# Reading a nanobody interface with a bacterial YlxP-like protein

The starting design is a 118-residue nanobody that sits on strands and adjoining loops of its target, a bacterial YlxP-like protein.

Target: MVIGSIVLDLYIPHATSLKEKRMIVRSLKEKLKSKFNVSVSEVGNQDLWQSANIAVVFVSPEKRQTEKIMQSIINFVETNFPDIYINIYKELI

Starting design: QVQLQESGGGLVQAGGSLRLSCAASGTISSILISGWYRQAPGKEREFVATIIWDGKTFYADSVKGRFTISRDNAKNTVYLQMNSLKPEDTAVYYCAVNLRESKGGDYWGQGTQVTVSS

Predicted complex (target, then binder):
Amino acid sequence: MVIGSIVLDLYIPHATSLKEKRMIVRSLKEKLKSKFNVSVSEVGNQDLWQSANIAVVFVSPEKRQTEKIMQSIINFVETNFPDIYINIYKELI
Amino acid sequence: QVQLQESGGGLVQAGGSLRLSCAASGTISSILISGWYRQAPGKEREFVATIIWDGKTFYADSVKGRFTISRDNAKNTVYLQMNSLKPEDTAVYYCAVNLRESKGGDYWGQGTQVTVSS
Repeated sequence: MVIGSIVLDLYIPHATSLKEKRMIVRSLKEKLKSKFNVSVSEVGNQDLWQSANIAVVFVSPEKRQTEKIMQSIINFVETNFPDIYINIYKELI
Repeated sequence: QVQLQESGGGLVQAGGSLRLSCAASGTISSILISGWYRQAPGKEREFVATIIWDGKTFYADSVKGRFTISRDNAKNTVYLQMNSLKPEDTAVYYCAVNLRESKGGDYWGQGTQVTVSS
């Protein structure tokens, strides 16, 4: 059993309010949960309207499959949210 | 815990320059995003400038070409060089950072006053 963990650190230069940021982050979370069998949550204080930190976690039987799923998640986010700057931290547990 | 301390504010005549500093201290893991925001009396806090993890910088249209954000990673310090200051730049300037800690999140300084007289 392997746990895949991805933290997405987002910078959203076009967000002009907390409301606008929350709409963008909600869309990201919903699309991830719709496409992948993952748990998704915002983490930490989220007071800046141009930044967010999002954790994505899932369970997989093997290391190779876990890495493949992680890459698919990363590709999906980059493709569907091209206007967001994303820093990615990934870990296998 | 992270603490942010702004310095370098003050009174300056229009056309003048100021350099703001923001030193981060405490338990600091990784500063991902550093930025400057400002709030004039009776107005909402507004974005001024940001520098992100790879060194890319972003500016509000009102300050482009006049203000420069920079960072010294060894000192956990972010700077704002403000040139060609105008009375409308008068505000309390706040630094803010986004960190990757075990909890993640955003932290704000207490602010430094900048007053630009005509």

The binder's CDR2 gathers around target Y11 and Y85, while CDR1 reaches target D9 and Y11. CDR3 runs along the target's N45–Q50 loop, which framework residues also meet. Numbering is sequential along each chain, with no antibody scheme.

All structures and effects on binding here are computed, not measured. Each variant is made from, and compared with, the best design so far, called the working design. Replacements are always in the binder.

## I33G + N98F + K103Y

Q: I33 rests against target Y11, N98 meets target S51 and hydrogen-bonds to N53, and K103 has no lasting partner. What does replacing all three do?

A: The variant ranks far worse, with no reliable placement on the target. Glycine removes a contacting side chain and phenylalanine may crowd a polar spot, but their effects cannot be separated.

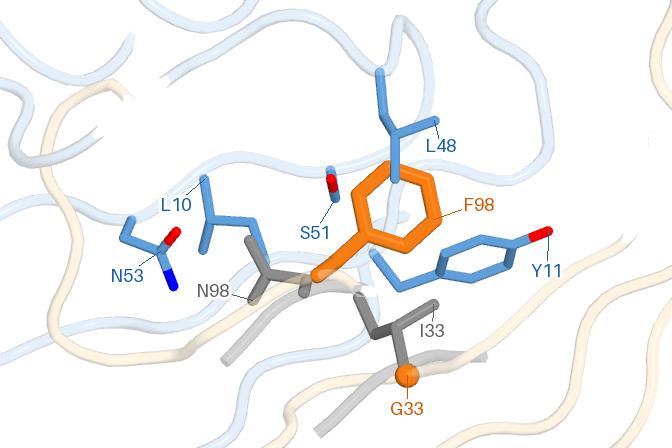
N98F and I33G, overlaid on the earlier pose near target Y11, S51 and N53, with old side chains gray, new ones orange and target residues blue. Only one of the repeated predictions is pictured each time, with dashes for its possible hydrogen bonds; the text goes by what most predictions agree on, which may be fewer bonds.

## I33G + N98F + D106A

Q: The same pair now comes with a replacement of D106, which hydrogen-bonds to target S51 and the backbone of N45, D47 and L48. What follows?

A: Predicted binding is greatly reduced, and the pose is uncertain. Alanine cannot make aspartate's side-chain bonds, though the shared pair may be enough to explain the loss.

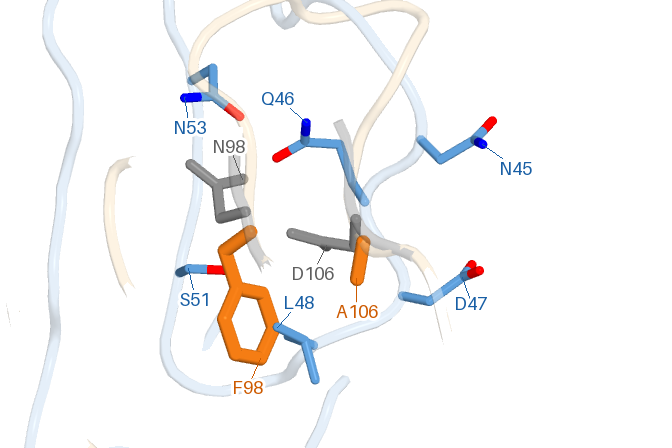
D106A and N98F, overlaid on the earlier pose beside target D47, L48, S51 and N53.

## K56I + F58L + L99F

Q: K56 leans on target Y85, F58 lies against target Y11, P13 and Y85, and L99 grazes target N53. How do these hydrophobic replacements fare?

A: They underperform badly in silico, leaving no dependable pose. Losing a flat ring among the target's tyrosines is one plausible cause.

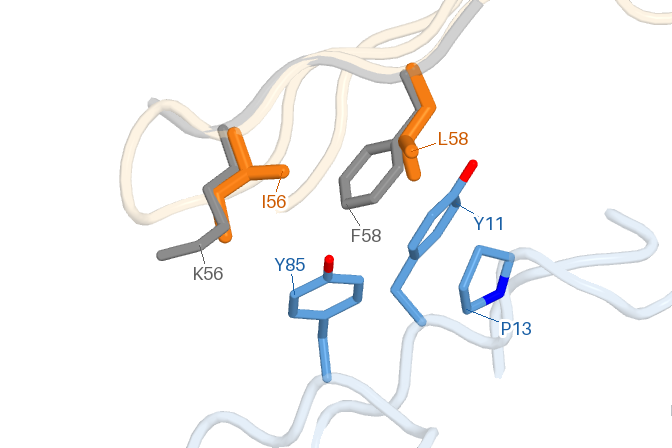
F58L and K56I with target Y11, P13 and Y85.

## F58I + G105Y

Q: Suppose isoleucine takes F58's place by target Y11, P13 and Y85, and tyrosine replaces G105, which skims target G44–Q46 and N53?

A: The modelled interface deteriorates sharply. I58 keeps only target Y11, suggesting it cannot span the patch. Y105 meets target N45, but binder D106 loses its backbone bond there, and R100 its salt bridge to target D9.

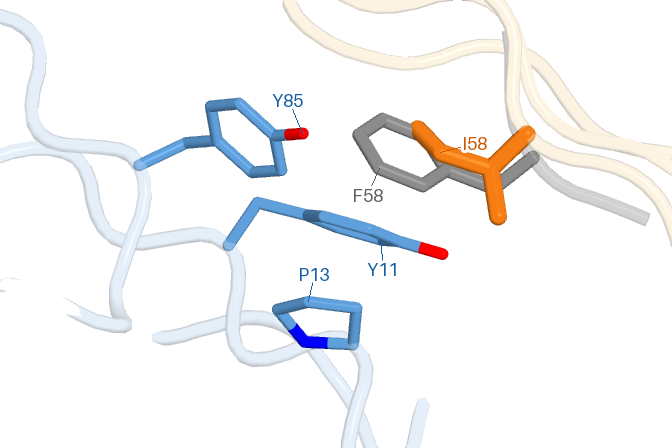
F58I with target Y11, P13 and Y85.

## I52L + N98A

Q: I52 touches target Y11 and Y85, and N98 contacts target S51 and N53. What comes of an isomer and a shorter side chain?

A: This variant ranks worse. L52 keeps both tyrosines, but A98 only brushes target L48 and S51. Binder Y37 loses target W49 and Q50 while L32 gains N87, hinting that the whole binder shifts.

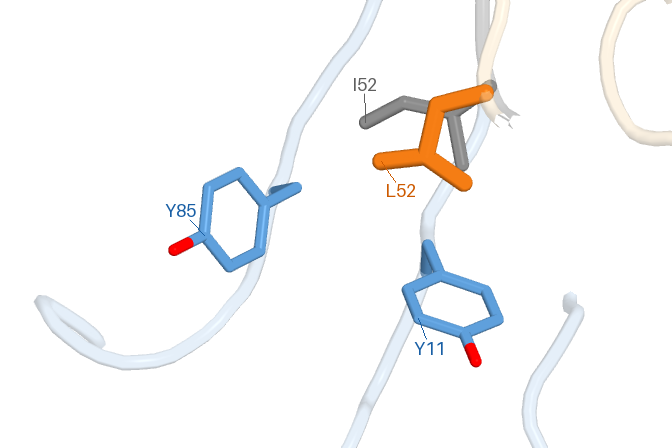
I52L with target Y11 and Y85.

## I52T + R100W + D106E

Q: I52 contacts the target's tyrosines, R100 pairs with target D9 and touches Y89, and D106 bonds to the target loop. What happens when they change together?

A: Predicted binding is much reduced, and no trustworthy pose emerges. Glutamate keeps the charge, but its extra carbon may misplace the hydrogen bonds; either other replacement could also be responsible.

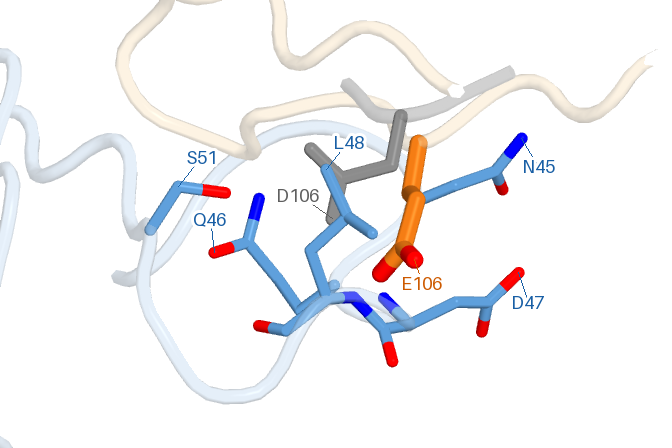
D106E, overlaid on the earlier pose beside target N45, D47, L48 and S51.

## F58M + G105L

Q: How does methionine fare where F58 meets target Y11, P13 and Y85, with leucine where G105 skirts the target loop?

A: The pair ranks far worse and cannot be placed with confidence. A flexible chain may be a poor substitute for a rigid ring.

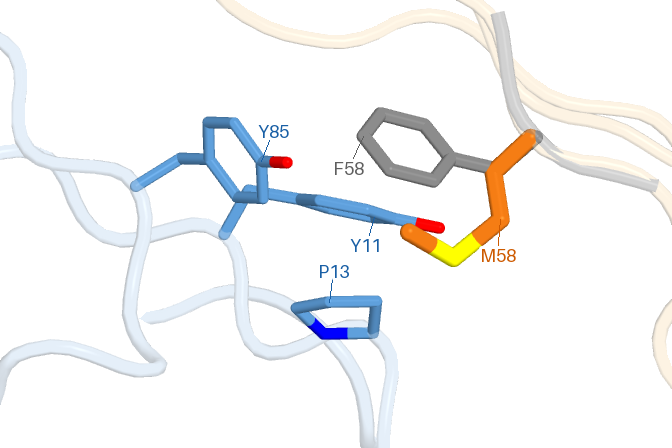
F58M, overlaid on the earlier pose near target Y11, P13 and Y85.

## I33L + G104S + G105R

Q: I33 touches target Y11, and both glycines lie lightly against target G44 and N45. What do these replacements bring?

A: Predicted binding is essentially unchanged, so the working design stays. R105 forms a salt bridge with target D9 and contacts V43, G44 and N53. However, L33 only grazes target Y11, and binder T50 and Y37 lose their hydrogen bonds. Gains and losses may cancel.

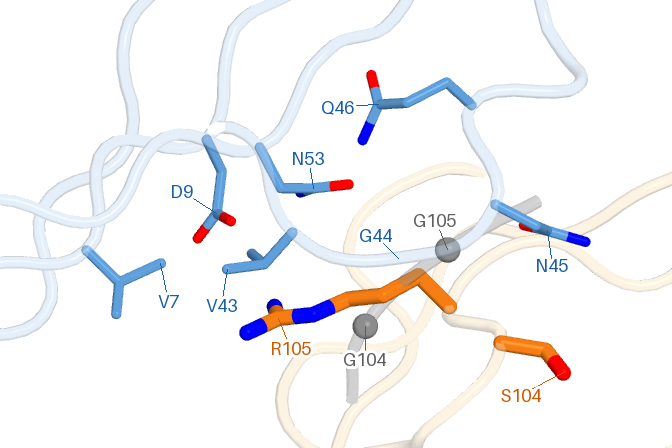
G105R and G104S with target D9, V43, G44, N45 and N53.

## I33V + F58D + G104R

Q: I33 and F58 share target Y11, while G104 hardly reaches the target loop. What does this more highly charged combination do?

A: It underperforms in silico. V33 keeps target Y11, and R104 pairs with target D9 while contacting V7 and V43. D58 hydrogen-bonds to target Y11 but gives up P13 and Y85, a loss the new polar contacts apparently do not repay.

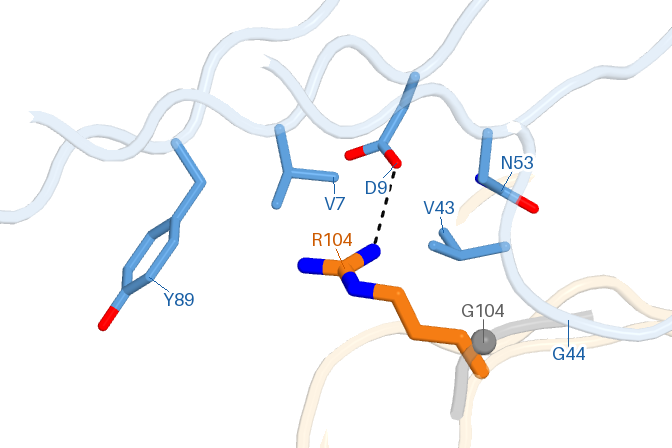
G104R with target V7, D9 and V43.

## N98V + R100N + D106N

Q: N98 bonds to target N53, R100 pairs with target D9, and D106 bonds along the target loop. What if all three become uncharged or nonpolar?

A: The modelled interface improves, and this becomes the working design. N106 hydrogen-bonds to target D47 and its backbone, and binder W108 gains a bond to D47. V98 only brushes target L48 and S51, and N100 scarcely reaches D9. The salt bridge is evidently dispensable here, though the contacts do not clearly explain the gain.

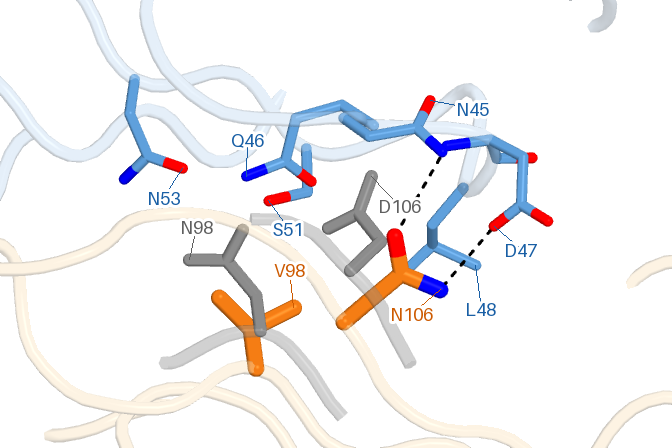
D106N and N98V with target D47, L48, S51 and N53.

## L32F + F58Y + N106G

Q: L32 rests on target D9, F58 covers target Y11, P13 and Y85, and N106 bonds to target D47. What is the effect of two new rings and a glycine?

A: Predicted binding is heavily reduced, with no settled pose. Tyrosine preserves the ring at 58, so crowding at 32 or lost bonds at 106 may be to blame, though the added hydroxyl is not cleared.

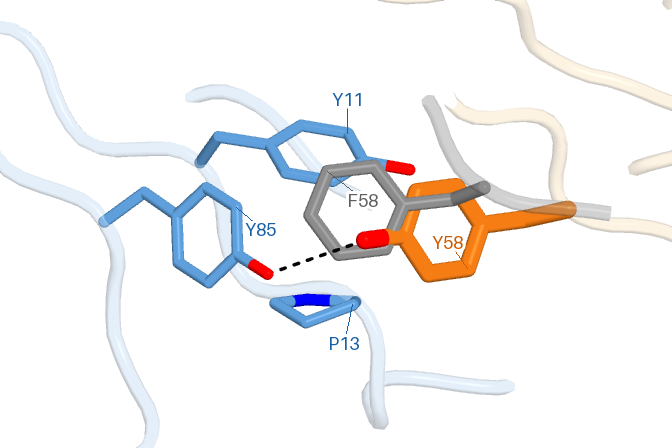
F58Y with target Y11, P13 and Y85.

## L32Y + N106M

Q: With F58 left alone, what comes of replacing L32, beside target D9, and N106, bonded to target D47?

A: The variant ranks far worse, and its placement is unreliable. Methionine lacks the amide's hydrogen bonding, and tyrosine may fit poorly at 32.

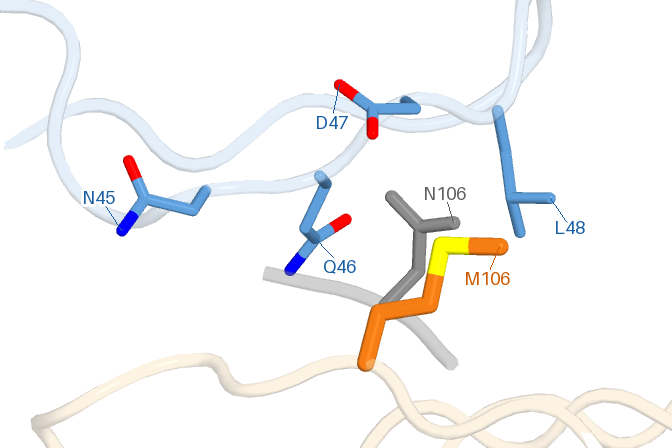
N106M with target Q46, D47 and L48.

## G104L + N106S

Q: G104 skims target G44, Q46 and N53, and N106 bonds to target D47. What if one grows and the other shrinks?

A: The modelled interface deteriorates. Yet S106 keeps the bonds to target D47 and L104 gains contact with target N53, so the contacts leave this result unexplained.

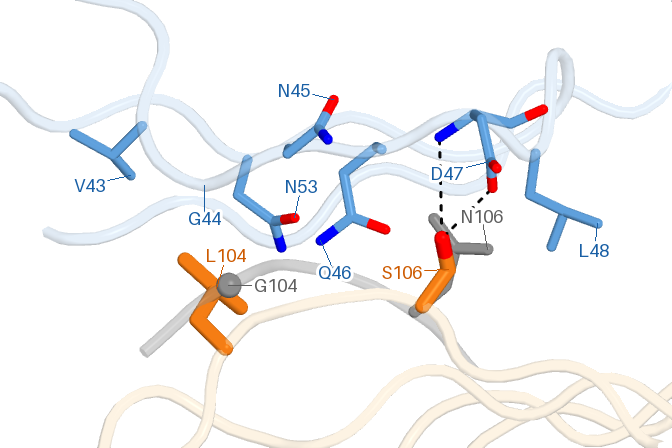
N106S and G104L with target G44, D47 and N53.

## I33L + F58G + G104S

Q: I33 touches target Y11, F58 spans target Y11, P13 and Y85, and G104 grazes the target loop. How does this set compare?

A: It underperforms severely in silico, without a credible pose. I33L and G104S appeared earlier in a variant that held level, so suspicion falls on removing the ring at 58.

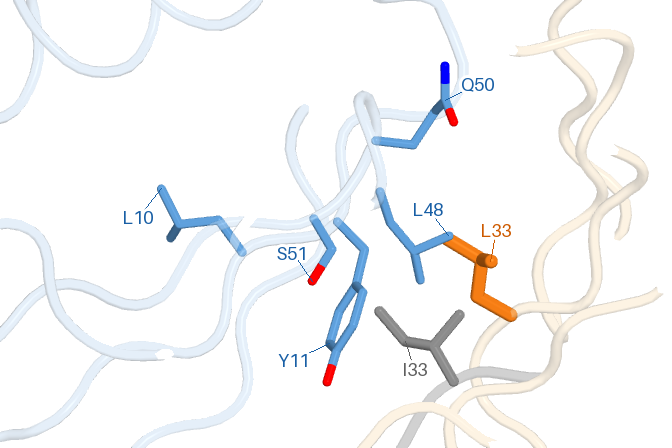
I33L with target Y11, L48 and S51.

## T50Q + G105A

Q: Binder T50 nestles against target Y11 and hydrogen-bonds to it, while G105 borders the target loop. What does enlarging both do?

A: Predicted binding is steeply reduced, and no pose is dependable. Position 105 has accommodated arginine, so glutamine overshooting threonine's snug site seems the likelier cause.

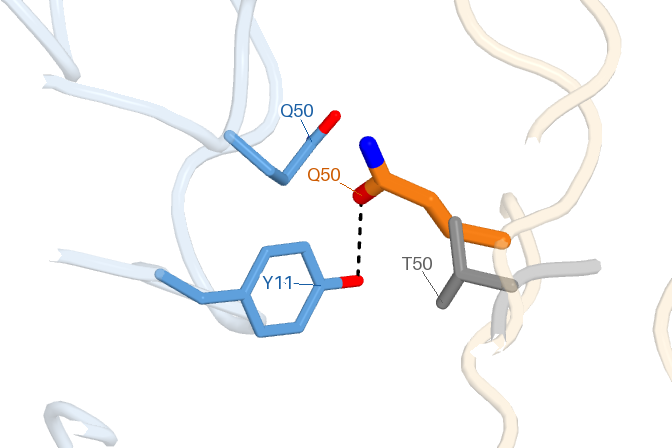
T50Q with target Y11 and Q50.

## N100W + E101R

Q: N100 only brushes target D9, and E101 has no persistent contact. What do tryptophan and arginine make of these positions?

A: The result ranks far worse, with no convincing pose. Both variants containing W100 fare this way, suggesting unwelcome bulk, although neither isolates it.

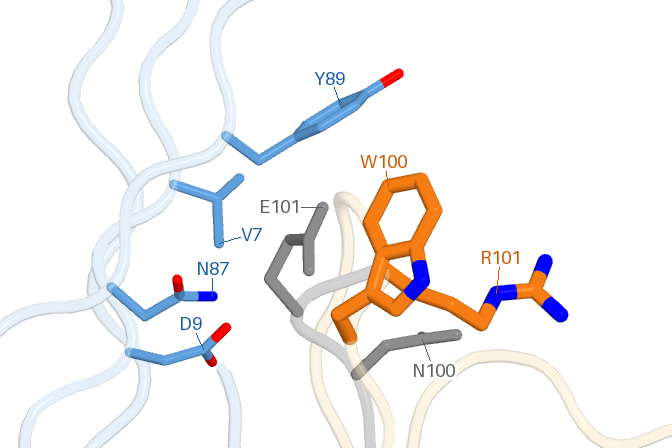
E101R and N100W with target D9, N87 and Y89.

## F58L + G105L

Q: Suppose leucine replaces both F58, against target Y11, P13 and Y85, and G105, near target G44–Q46?

A: The modelled interface deteriorates drastically, and the binder's position is uncertain. Every variant replacing F58 has lost ground, which points to that ring, though it never changes alone.

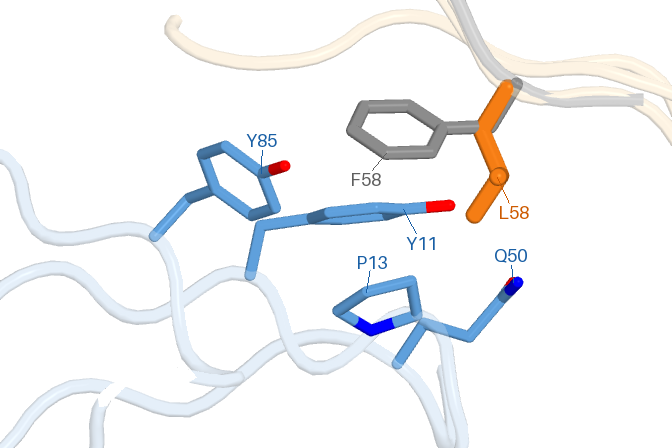
F58L, overlaid on the earlier pose near target Y11, P13 and Y85.

## E101R + N106D

Q: E101 has no steady partner, and N106 bonds to target D47. What follows from reversing one charge and restoring the other?

A: This variant outperforms the working design in silico and takes its place. R101 lies against target Y89, a pairing that suits arginine's flat, positive tip. D106 contacts target Q46 and bonds to the backbone of D47 and L48, despite D47's nearby negative charge, while binder W108 loses its bond to D47. Either replacement could supply the gain.

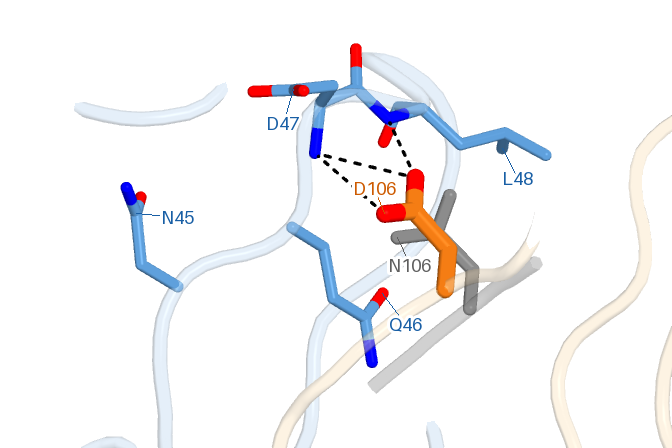
N106D with target Q46, D47 and L48.

## L32R + R101G

Q: L32 sits against target D9, and R101 against target Y89. What if the arginine moves from 101 to 32?

A: Predicted binding is markedly reduced. R32 forms a salt bridge with target D9 and bonds to N53, and G101's backbone also bonds to D9. The Y89 contact disappears, and that loss, or the cost of burying a charge at 32, may outweigh the new bonds.

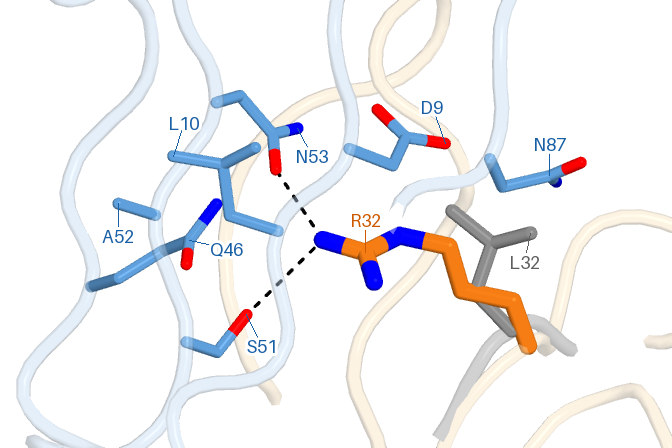
L32R with target D9 and N53.

## The final design and what the target asks of it

The best design is the E101R + N106D variant. With D106 restored, it differs from the start by N98V + R100N + E101R. It ranks far better than the start, and its interface is predicted with confidence.

Final design: QVQLQESGGGLVQAGGSLRLSCAASGTISSILISGWYRQAPGKEREFVATIIWDGKTFYADSVKGRFTISRDNAKNTVYLQMNSLKPEDTAVYYCAVVLNRSKGGDYWGQGTQVTVSS

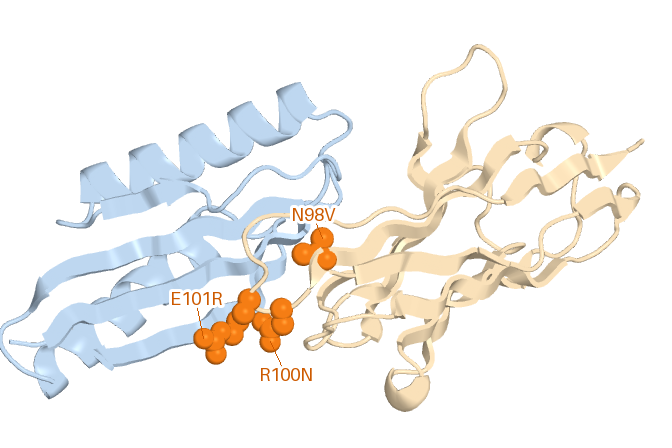
The final complex, with the target pale blue, the binder pale orange and side chains that differ from the start as orange spheres.

The predictions favor keeping the binder's largely hydrophobic cluster around target Y11 and Y85: phenylalanine at 58, isoleucine at 33 and 52, a small hydrogen-bonding threonine at 50, and W53 and K56 alongside. Binder Y37, F47 and W108 meet target L48–Q50 and are never varied.

In CDR3, they favor a short polar side chain, aspartate or asparagine, at 106 to bond with the target's loop backbone. Valine at 98, asparagine at 100 and arginine at 101, reaching target Y89, do well together, though their separate shares are unknown.

They disfavor variants that replace F58, put rings at 32, 98 or 100, or remove the hydrogen-bonding side chain at 106. Target D9 is a tempting partner, but no variant that adds a salt bridge to it ranks better.